The site on this Lactococcus lysozyme posed a mixed chemical problem. Leucines and aromatic rings on its helices lay alongside charged side chains and loop backbone, so a binder had to cover greasy surface while replacing the hydrogen bonds that polar groups would otherwise make with water. The binder was a nanobody, numbered here sequentially along its chain. All structures and binding effects below are predictions, not experimental findings.

Target sequence: MKVGTKGLNLIKEYEGCRLTAYDIGDGMITIGWGHAESKSSTSLVAGVTTWSQAKADAQLVSDLVSYENAVSGFFTRSFNQSQFDALVSFAYNLGGGVFDKYGWSRTASDSWICSQMILYV

Starting nanobody: DVQLVESGGGLVHPGGSLRLSCAASGRTDSIKLMGWFRQAPGKDREFVAAINLIFGVTYYADSVQGRFTISRDNDKNSVYLQMNSLKPEDTAVYYCAAAKRFTSYRRLDEADYWGRGTQVTVSS

Predicted structure:
Amino acid sequence: MKVGTKGLNLIKEYEGCRLTAYDIGDGMITIGWGHAESKSSTSLVAGVTTWSQAKADAQLVSDLVSYENAVSGFFTRSFNQSQFDALVSFAYNLGGGVFDKYGWSRTASDSWICSQMILYV
Amino acid sequence: DVQLVESGGGLVHPGGSLRLSCAASGRTDSIKLMGWFRQAPGKDREFVAAINLIFGVTYYADSVQGRFTISRDNDKNSVYLQMNSLKPEDTAVYYCAAAKRFTSYRRLDEADYWGRGTQVTVSS
């Protein structure tokens, strides 16, 4: 299952976009819609590397694949598009291992998911 | 409209522990992200830890992973940094930051609200 347009817009709202690479001191270089690469292995240069808006948008879609897989691989129940988009947004913001880290059920109910996701409003 | 006040800094020996507090007051109802930066003399300010206040999820710089723990107290609009196994390299002014506009910790350097800092010194 893939994130829809509404889900992409939700993620963009919370991530914000910067088209010049930057470094906050966390060991990563960040650019676009929250795309991050380790300083030890990246060709990104803070303050120097720039992306077009189109590159940033394409990179977000590409980056989401692993988080889409994390949601689909963790849960054994099905979701509608809105639920899937929200879960991917949650994993993208918090890390692909978030469901295991916080002990979620693989069959978590709709009400449980809503109680964990203030952003799902 | 948000005020952040850090406390709990001090002088400790290597291997010691400190707990920093950051109290938020004012219009705190829409704060989405809080965290800590530090700056040692002659060095750039660097990220330490953050907590997403929507979900309670925590993030750490590699240099503090496993030694520091960020947590929150919802009733008091407070965030804490428990610092264990302190090293001389942890010596810095520690700043609390808070953001209403975003949830990504990688943007915390753009936070709207910053405290004045609290000094942590790790020395024999």

Each mutant was built on the baseline, the best design up to that point. Mutations always refer to the nanobody.

## Mutant 1

Thr58→Ser changed a CDR2 residue with no steady contact. Tyr105→Lys, in CDR3, removed a ring that lay against the target's Ile24 and Asp26 and hydrogen-bonded to the latter. Predicted binding decreased sharply, and the baseline stood. No reliable pose emerged, but a flexible lysine may have been a poor substitute for the ring, even beside an acid.

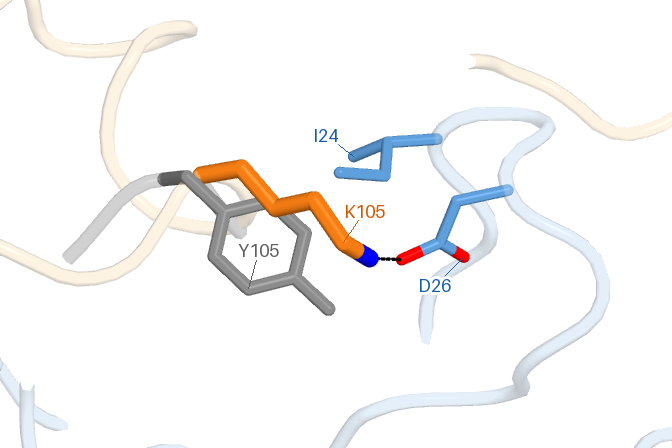
Tyr105→Lys near the target's Ile24 and Asp26, with the old side chain gray, the new one orange and target residues blue. Throughout, dashed lines are the polar contacts of just the one model drawn; the description keeps to bonds found in a majority of the models.

## Mutant 2

Gly56→Ala, at a CDR2 position without steady contact, accompanied three CDR3 mutations: Thr103→Leu, Ser104→Asp and Asp109→Asn. On the target, Thr103 had hydrogen-bonded to Tyr14 and Asn93, Ser104 had bonded to Glu15, and Asp109 had formed a salt bridge with Arg18. In brief, the prediction was far worse. The mutant could not be placed confidently; repulsion between Asp104 and the target's Glu15 was one possible cause.

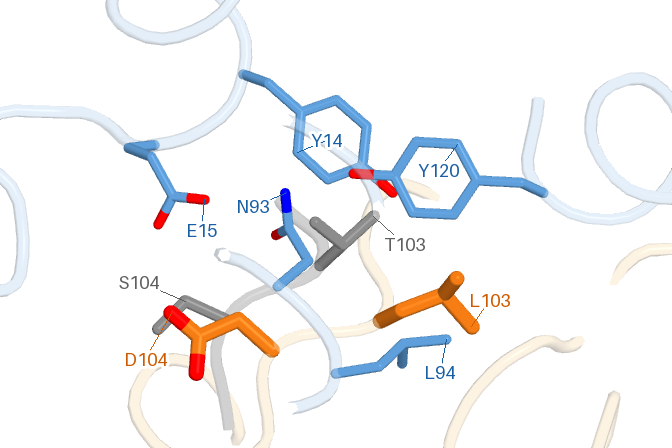
Thr103→Leu and Ser104→Asp with the target's Tyr14, Glu15 and Asn93.

## Mutant 3

Asn52→Leu removed a CDR2 hydrogen-bond partner of the target's Asn93, while Glu110→Tyr removed a CDR3 salt bridge to its Arg18. The model suggested that the pair greatly hindered recognition. The pose was uncertain, and either polar loss could have mattered.

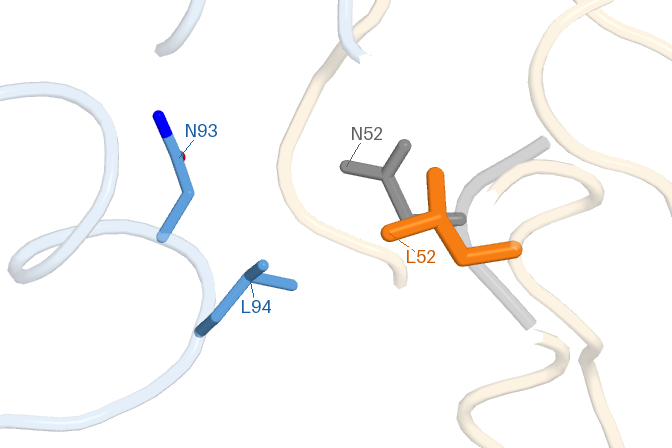
Asn52→Leu beside the target's Asn93 and Leu94.

## Mutant 4

Arg101→Lys and Phe102→Glu altered CDR3 residues that grazed the target's Glu13 and Tyr14, respectively. Ser104→Val and Asp109→Asn changed the partners of its Glu15 and Arg18. The computed interface was likely worse than the baseline's. With four mutations and no dependable pose, the cause remained unresolved.

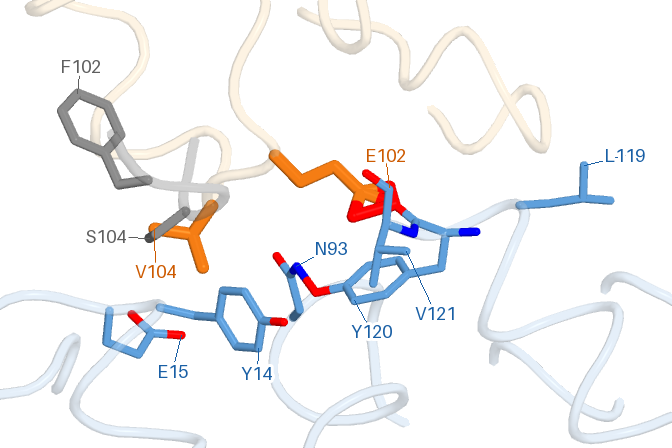
Ser104→Val and Phe102→Glu with the target's Tyr14, Glu15, Asn93 and Tyr120.

## Mutant 5

Thr103→His enlarged the residue against the target's Tyr14 and Asn93, and Tyr105→Arg replaced the ring on its Ile24 and Asp26. The predicted change in binding was a large decrease. No convincing pose appeared. As in mutant 1, positive charge near the target's Asp26 apparently did not make up for what was lost, though histidine might also have crowded its site.

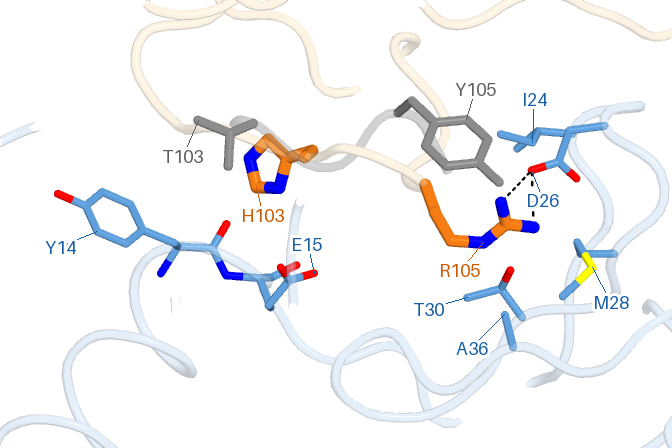
Thr103→His and Tyr105→Arg with the target's Tyr14, Glu15, Ile24 and Asp26.

## Mutant 6

Ile54→Val shortened a CDR2 side chain resting on the target's Leu119. Arg106→Tyr replaced a CDR3 residue that paired with the target's Asp26, lay against Thr30 and Ala36, and made a backbone hydrogen bond to Tyr22. Summed up, the forecast was much worse. The pose was unresolved, but tyrosine cannot form arginine's salt bridge, making that loss a reasonable suspect.

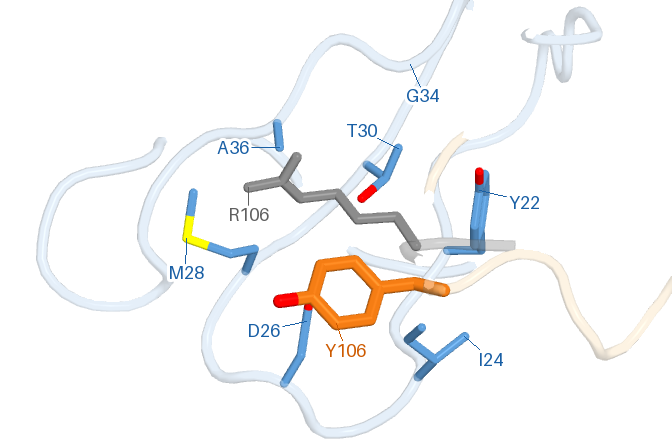
Arg106→Tyr among the target's Tyr22, Asp26, Thr30 and Ala36.

## Mutant 7

Arg106→Tyr recurred alongside Phe55→Ile, Thr58→Asp and Tyr59→Phe in CDR2. Phe55 had nestled against the target's Phe90, Leu94 and Leu119, Tyr59 had brushed its Asn93 and Leu94, and Thr58 had no steady partner. The model indicated severely hindered recognition, with no trustworthy pose. Both a salt bridge and a well-packed ring had been removed, and their costs could not be separated.

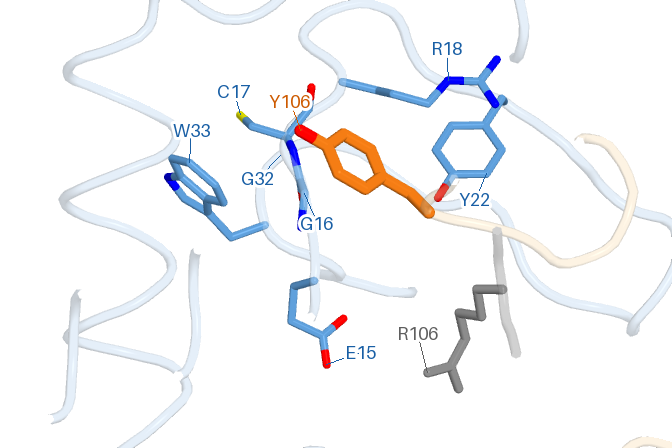
Arg106→Tyr, overlaid on the earlier design's pose, with the target's Glu15, Arg18 and Tyr22.

## Mutant 8

Ile54→Met changed the residue on the target's Leu119, and Phe102→Met replaced the ring skimming its Tyr14. The predicted interface was likely better, and this mutant became the baseline.

Met102 now packed against the target's Tyr120, whereas Met54 only grazed Leu119. Thr103 gained a hydrogen bond to the target's Tyr14 backbone but stopped packing on that residue, and Asn52 and Ser104 lost their hydrogen bonds. Methionine's flexibility may have let position 102 reach a more useful hydrophobic partner, although neither mutation was tested alone.

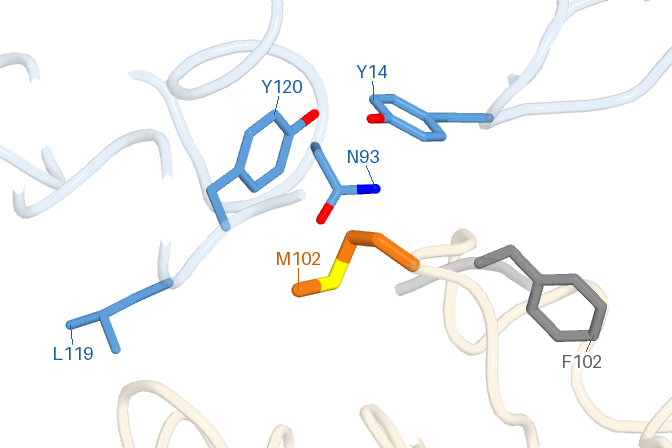
Phe102→Met, with the old binder overlaid on the new pose, near the target's Tyr14, Leu119 and Tyr120.

## Mutant 9

Asn52→Phe enlarged a residue now just touching the target's Leu94. Thr103→Gly removed the side chain of the residue bonded to its Tyr14 backbone. Computed binding fell steeply, so mutant 8 remained the baseline.

Phe52 packed on the target's Leu94, but Gly103 made only glancing contacts, and Arg106 lost a hydrogen bond to the target's Thr30. Either the lost bonds or crowding by the new ring could have outweighed the added packing.

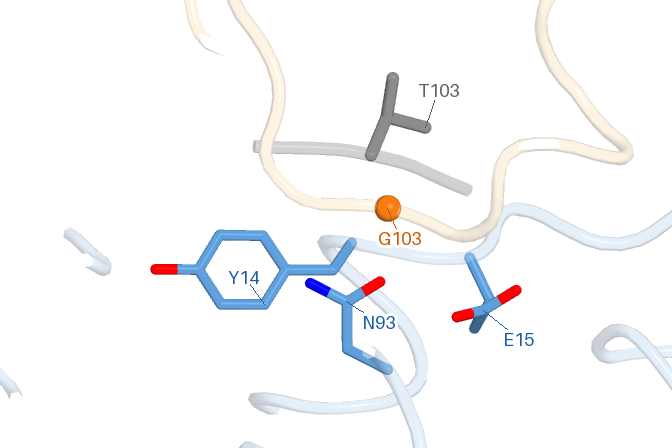
Thr103→Gly near the target's Tyr14, Glu15 and Asn93.

## Mutant 10

Gly56→Leu added bulk at the edge of the target's Tyr102. Arg106→Phe removed the side chain that engaged its Ile24, Asp26 and Thr30. The predicted verdict, in short, was far worse. Once more an aromatic residue at 106 came with no credible pose, consistent with a need for arginine's charge and hydrogen-bond donors.

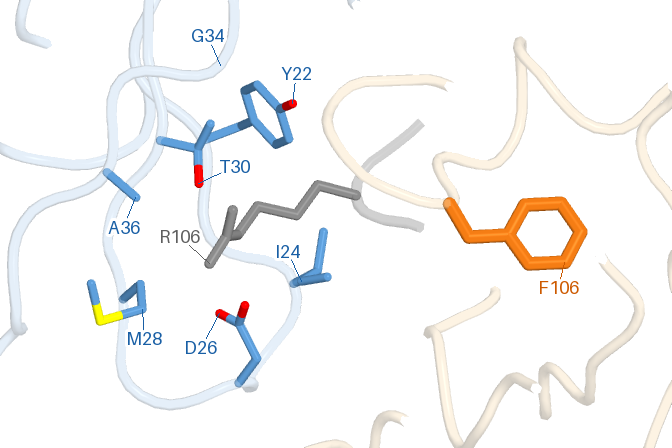
Arg106→Phe, overlaid on the earlier design's pose, with the target's Ile24, Asp26 and Thr30.

## Mutant 11

Met54→His and Tyr59→Ser replaced light contacts, the first with the target's Leu119 and the second with its Asn93 and Leu94. The model suggested that they hindered recognition, and neither was kept.

His54 packed on the target's Leu119, but Ser59 had no steady partner. Framework residue Phe47 gained contacts, while Phe55 lost its packing on the target's Tyr120. Thinner coverage of the hydrophobic patch may explain the decline.

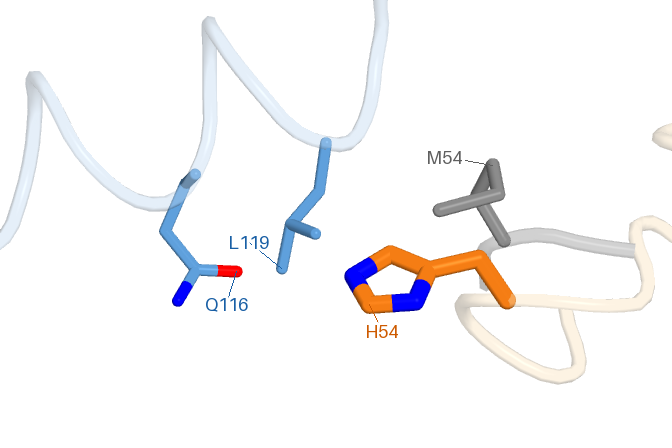
Met54→His beside the target's Gln116 and Leu119.

## Mutant 12

Ala99→Lys and Lys100→Arg changed CDR3 residues without steady contacts. Ser104→His enlarged one that brushed the target's Tyr14, Glu15 and Asn93, and Asp109→Ala gave up the salt bridge to its Arg18. The modelled interface was likely better than the baseline's, and all four mutations were carried forward.

His104 packed against the target's Glu15 and Asn93, and Ala109 against Ile24; Lys99 and Arg100 still had no steady partners. Framework residues Phe47 and Ala61 settled onto the target's Asp26, although Thr103 lost its hydrogen bond and Tyr105 its packing on the target's Ile24. A closer fit may have offset the missing salt bridge, but no mutation could be credited individually.

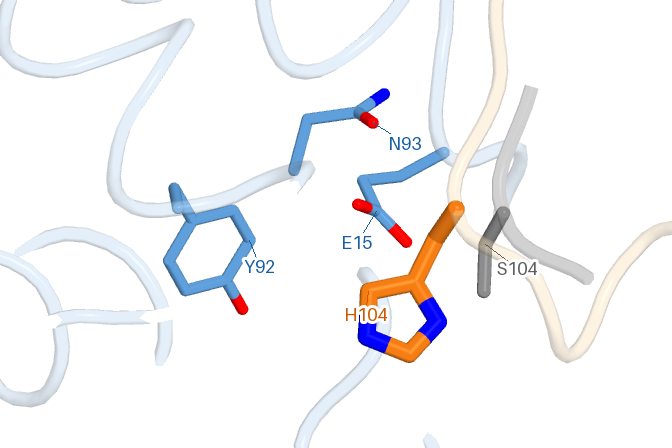
Ser104→His with the target's Glu15, Tyr92 and Asn93.

## Mutant 13

Tyr59→Trp removed a hydroxyl now bonded to the target's Leu94 backbone, and Thr103→Phe enlarged a residue lightly touching its Tyr14 and Asn93. The predicted effect on binding was a decrease.

Trp59 packed on the target's Leu94 and Phe103 on its Tyr14, but framework residue Asp62 lost a backbone hydrogen bond to the target's Asp26. The larger rings may have bought packing at the expense of well-aligned hydrogen bonds.

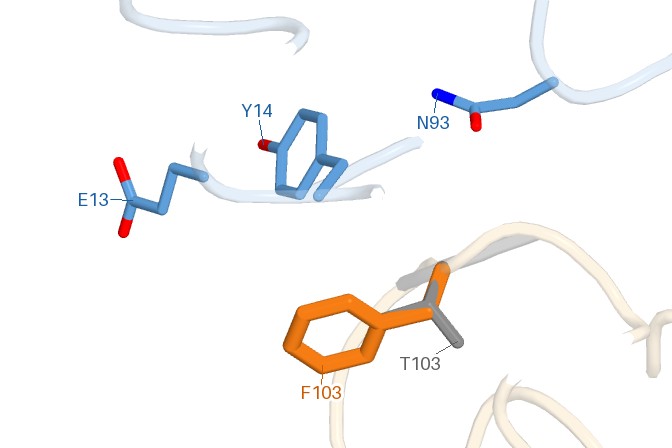
Thr103→Phe near the target's Glu13, Tyr14 and Asn93.

## Mutant 14

Gly56→Ala and Arg101→Asn changed residues that grazed the target's Tyr102 and Glu13, respectively. In a word, the prediction was neutral, and mutant 12 stayed the baseline.

Ala56 kept the faint contact, Asn101 had no steady partner, and Thr103 regained its bond to the target's Tyr14 backbone. Both positions seemed peripheral enough to tolerate these substitutions.

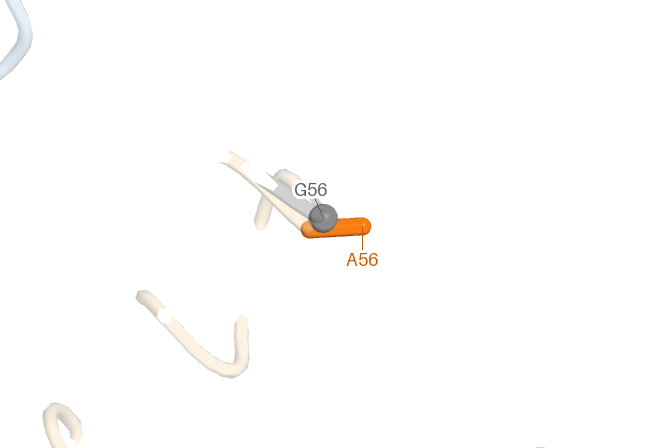
Gly56→Ala, with no target residue close enough to be drawn.

## Mutant 15

Tyr59→Phe and Tyr105→Phe removed hydroxyls bonded to the target's Leu94 backbone and Asp26, respectively. Arg101→Glu reversed a charge near its Glu13, and Glu110→Phe replaced the salt-bridge partner of its Arg18. According to the model, recognition was greatly hindered.

Phe59 packed on the target's Leu94 and Phe110 on its Arg18 and Tyr22, but Phe105 only skimmed Ile24 and Asp26, and Glu101 had no steady contact. Thr103 gained hydrogen bonds, while Ala61 and Asp62 lost their hold on the target's Asp26. Nonpolar rings probably could not replace the three polar links.

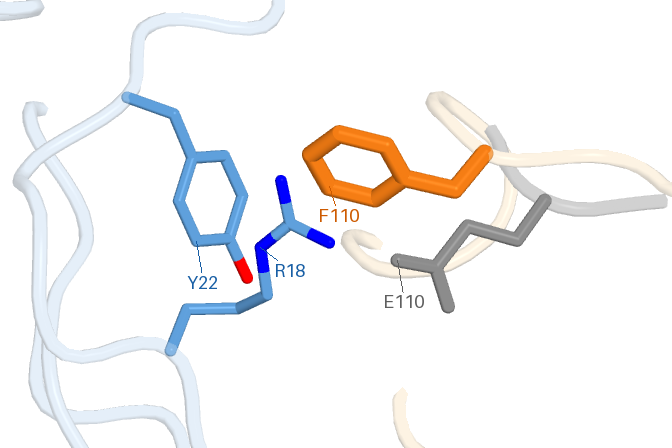
Glu110→Phe beside the target's Arg18 and Tyr22.

## Mutant 16

Asn52→Leu and Gly56→Asp altered residues in slight contact with the target's Leu94 and Tyr102, respectively. The computed interface was likely far worse than the baseline's.

Leu52 packed on the target's Leu94 and Asp56 stayed peripheral, but Phe55 lost its packing on the target's Leu119. Every mutant with a hydrophobic residue at 52 had fared poorly in prediction, hinting that asparagine helped shape CDR2, though it was never changed alone.

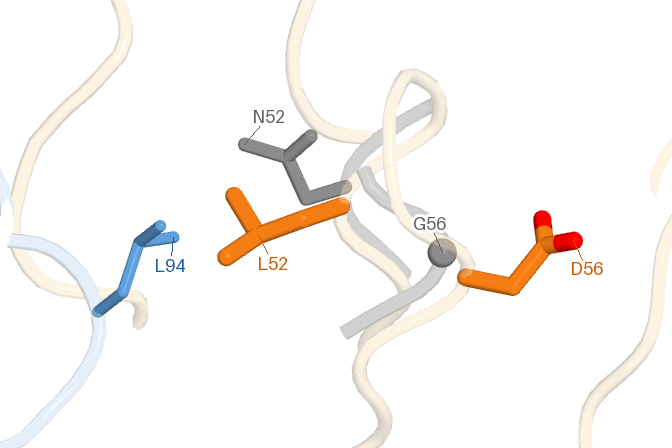
Asn52→Leu and Gly56→Asp with the target's Leu94.

## Mutant 17

Met54→Ile restored the original residue at a position packed against the target's Leu119. Thr103→Gly removed a side chain that only brushed its Tyr14 and Asn93. Predicted binding increased, making this the new baseline.

Ile54 kept the packing, and Gly103 grazed the target's Asn93. Arg107 in CDR3 gained a hydrogen bond to the target's Tyr22, while His104 lost its packing on Glu15. Glycine may have let the loop resettle. Its different fate in mutant 9 could reflect the accompanying Phe52, or the hydrogen bond that Thr103 still made then.

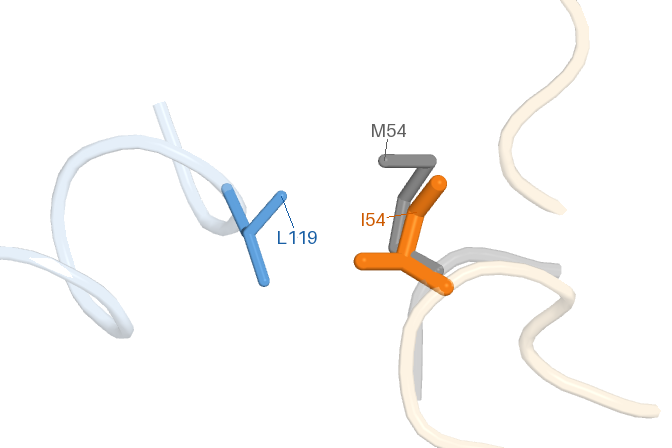
Met54→Ile beside the target's Leu119.

## The resulting design

Mutant 17 was the best overall, with a confidently modelled interface and a far better prediction than the start. It retained Ala99→Lys, Lys100→Arg, Phe102→Met, Thr103→Gly, Ser104→His and Asp109→Ala.

Final nanobody: DVQLVESGGGLVHPGGSLRLSCAASGRTDSIKLMGWFRQAPGKDREFVAAINLIFGVTYYADSVQGRFTISRDNDKNSVYLQMNSLKPEDTAVYYCAAKRRMGHYRRLAEADYWGRGTQVTVSS

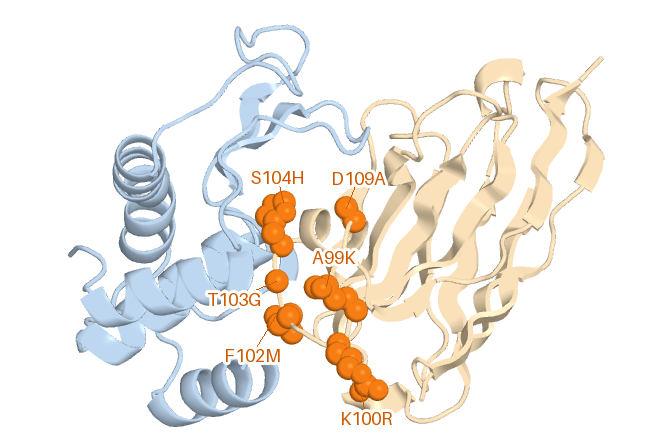
The final complex, with the target pale blue, the binder pale orange and side chains that differ from the start as orange spheres.

## What this target wanted

On the target's helices, the predictions favored hydrophobic side chains. The binder's Phe55 covered Phe90, Leu94, Leu119 and Tyr120, supported by its Ile54 on Leu119, Val57 on Tyr102 and Met102 on Tyr120.

Elsewhere they favored specific polar partners. The binder's Arg106 and Tyr105 held the target's Asp26, its Arg107 paired with Glu15, its Glu110 paired with Arg18, and its Tyr59 hydroxyl reached the Leu94 backbone. Framework residues Phe47 and Asp62 added backbone bonds to the target's Ile24 and Asp26. Within CDR3, the preferred combination was glycine at 103, histidine at 104 against the target's Asn93, and alanine at 109 against its Ile24.

The predictions argued against aromatic residues at binder positions 106 and 110, replacing either Tyr59 or Tyr105, hydrophobic residues at 52, and bulk at 103. Because mutations always came in groups, these remained inferences, but extra packing repeatedly failed to compensate when hydrogen bonds and salt bridges were traded for larger nonpolar side chains.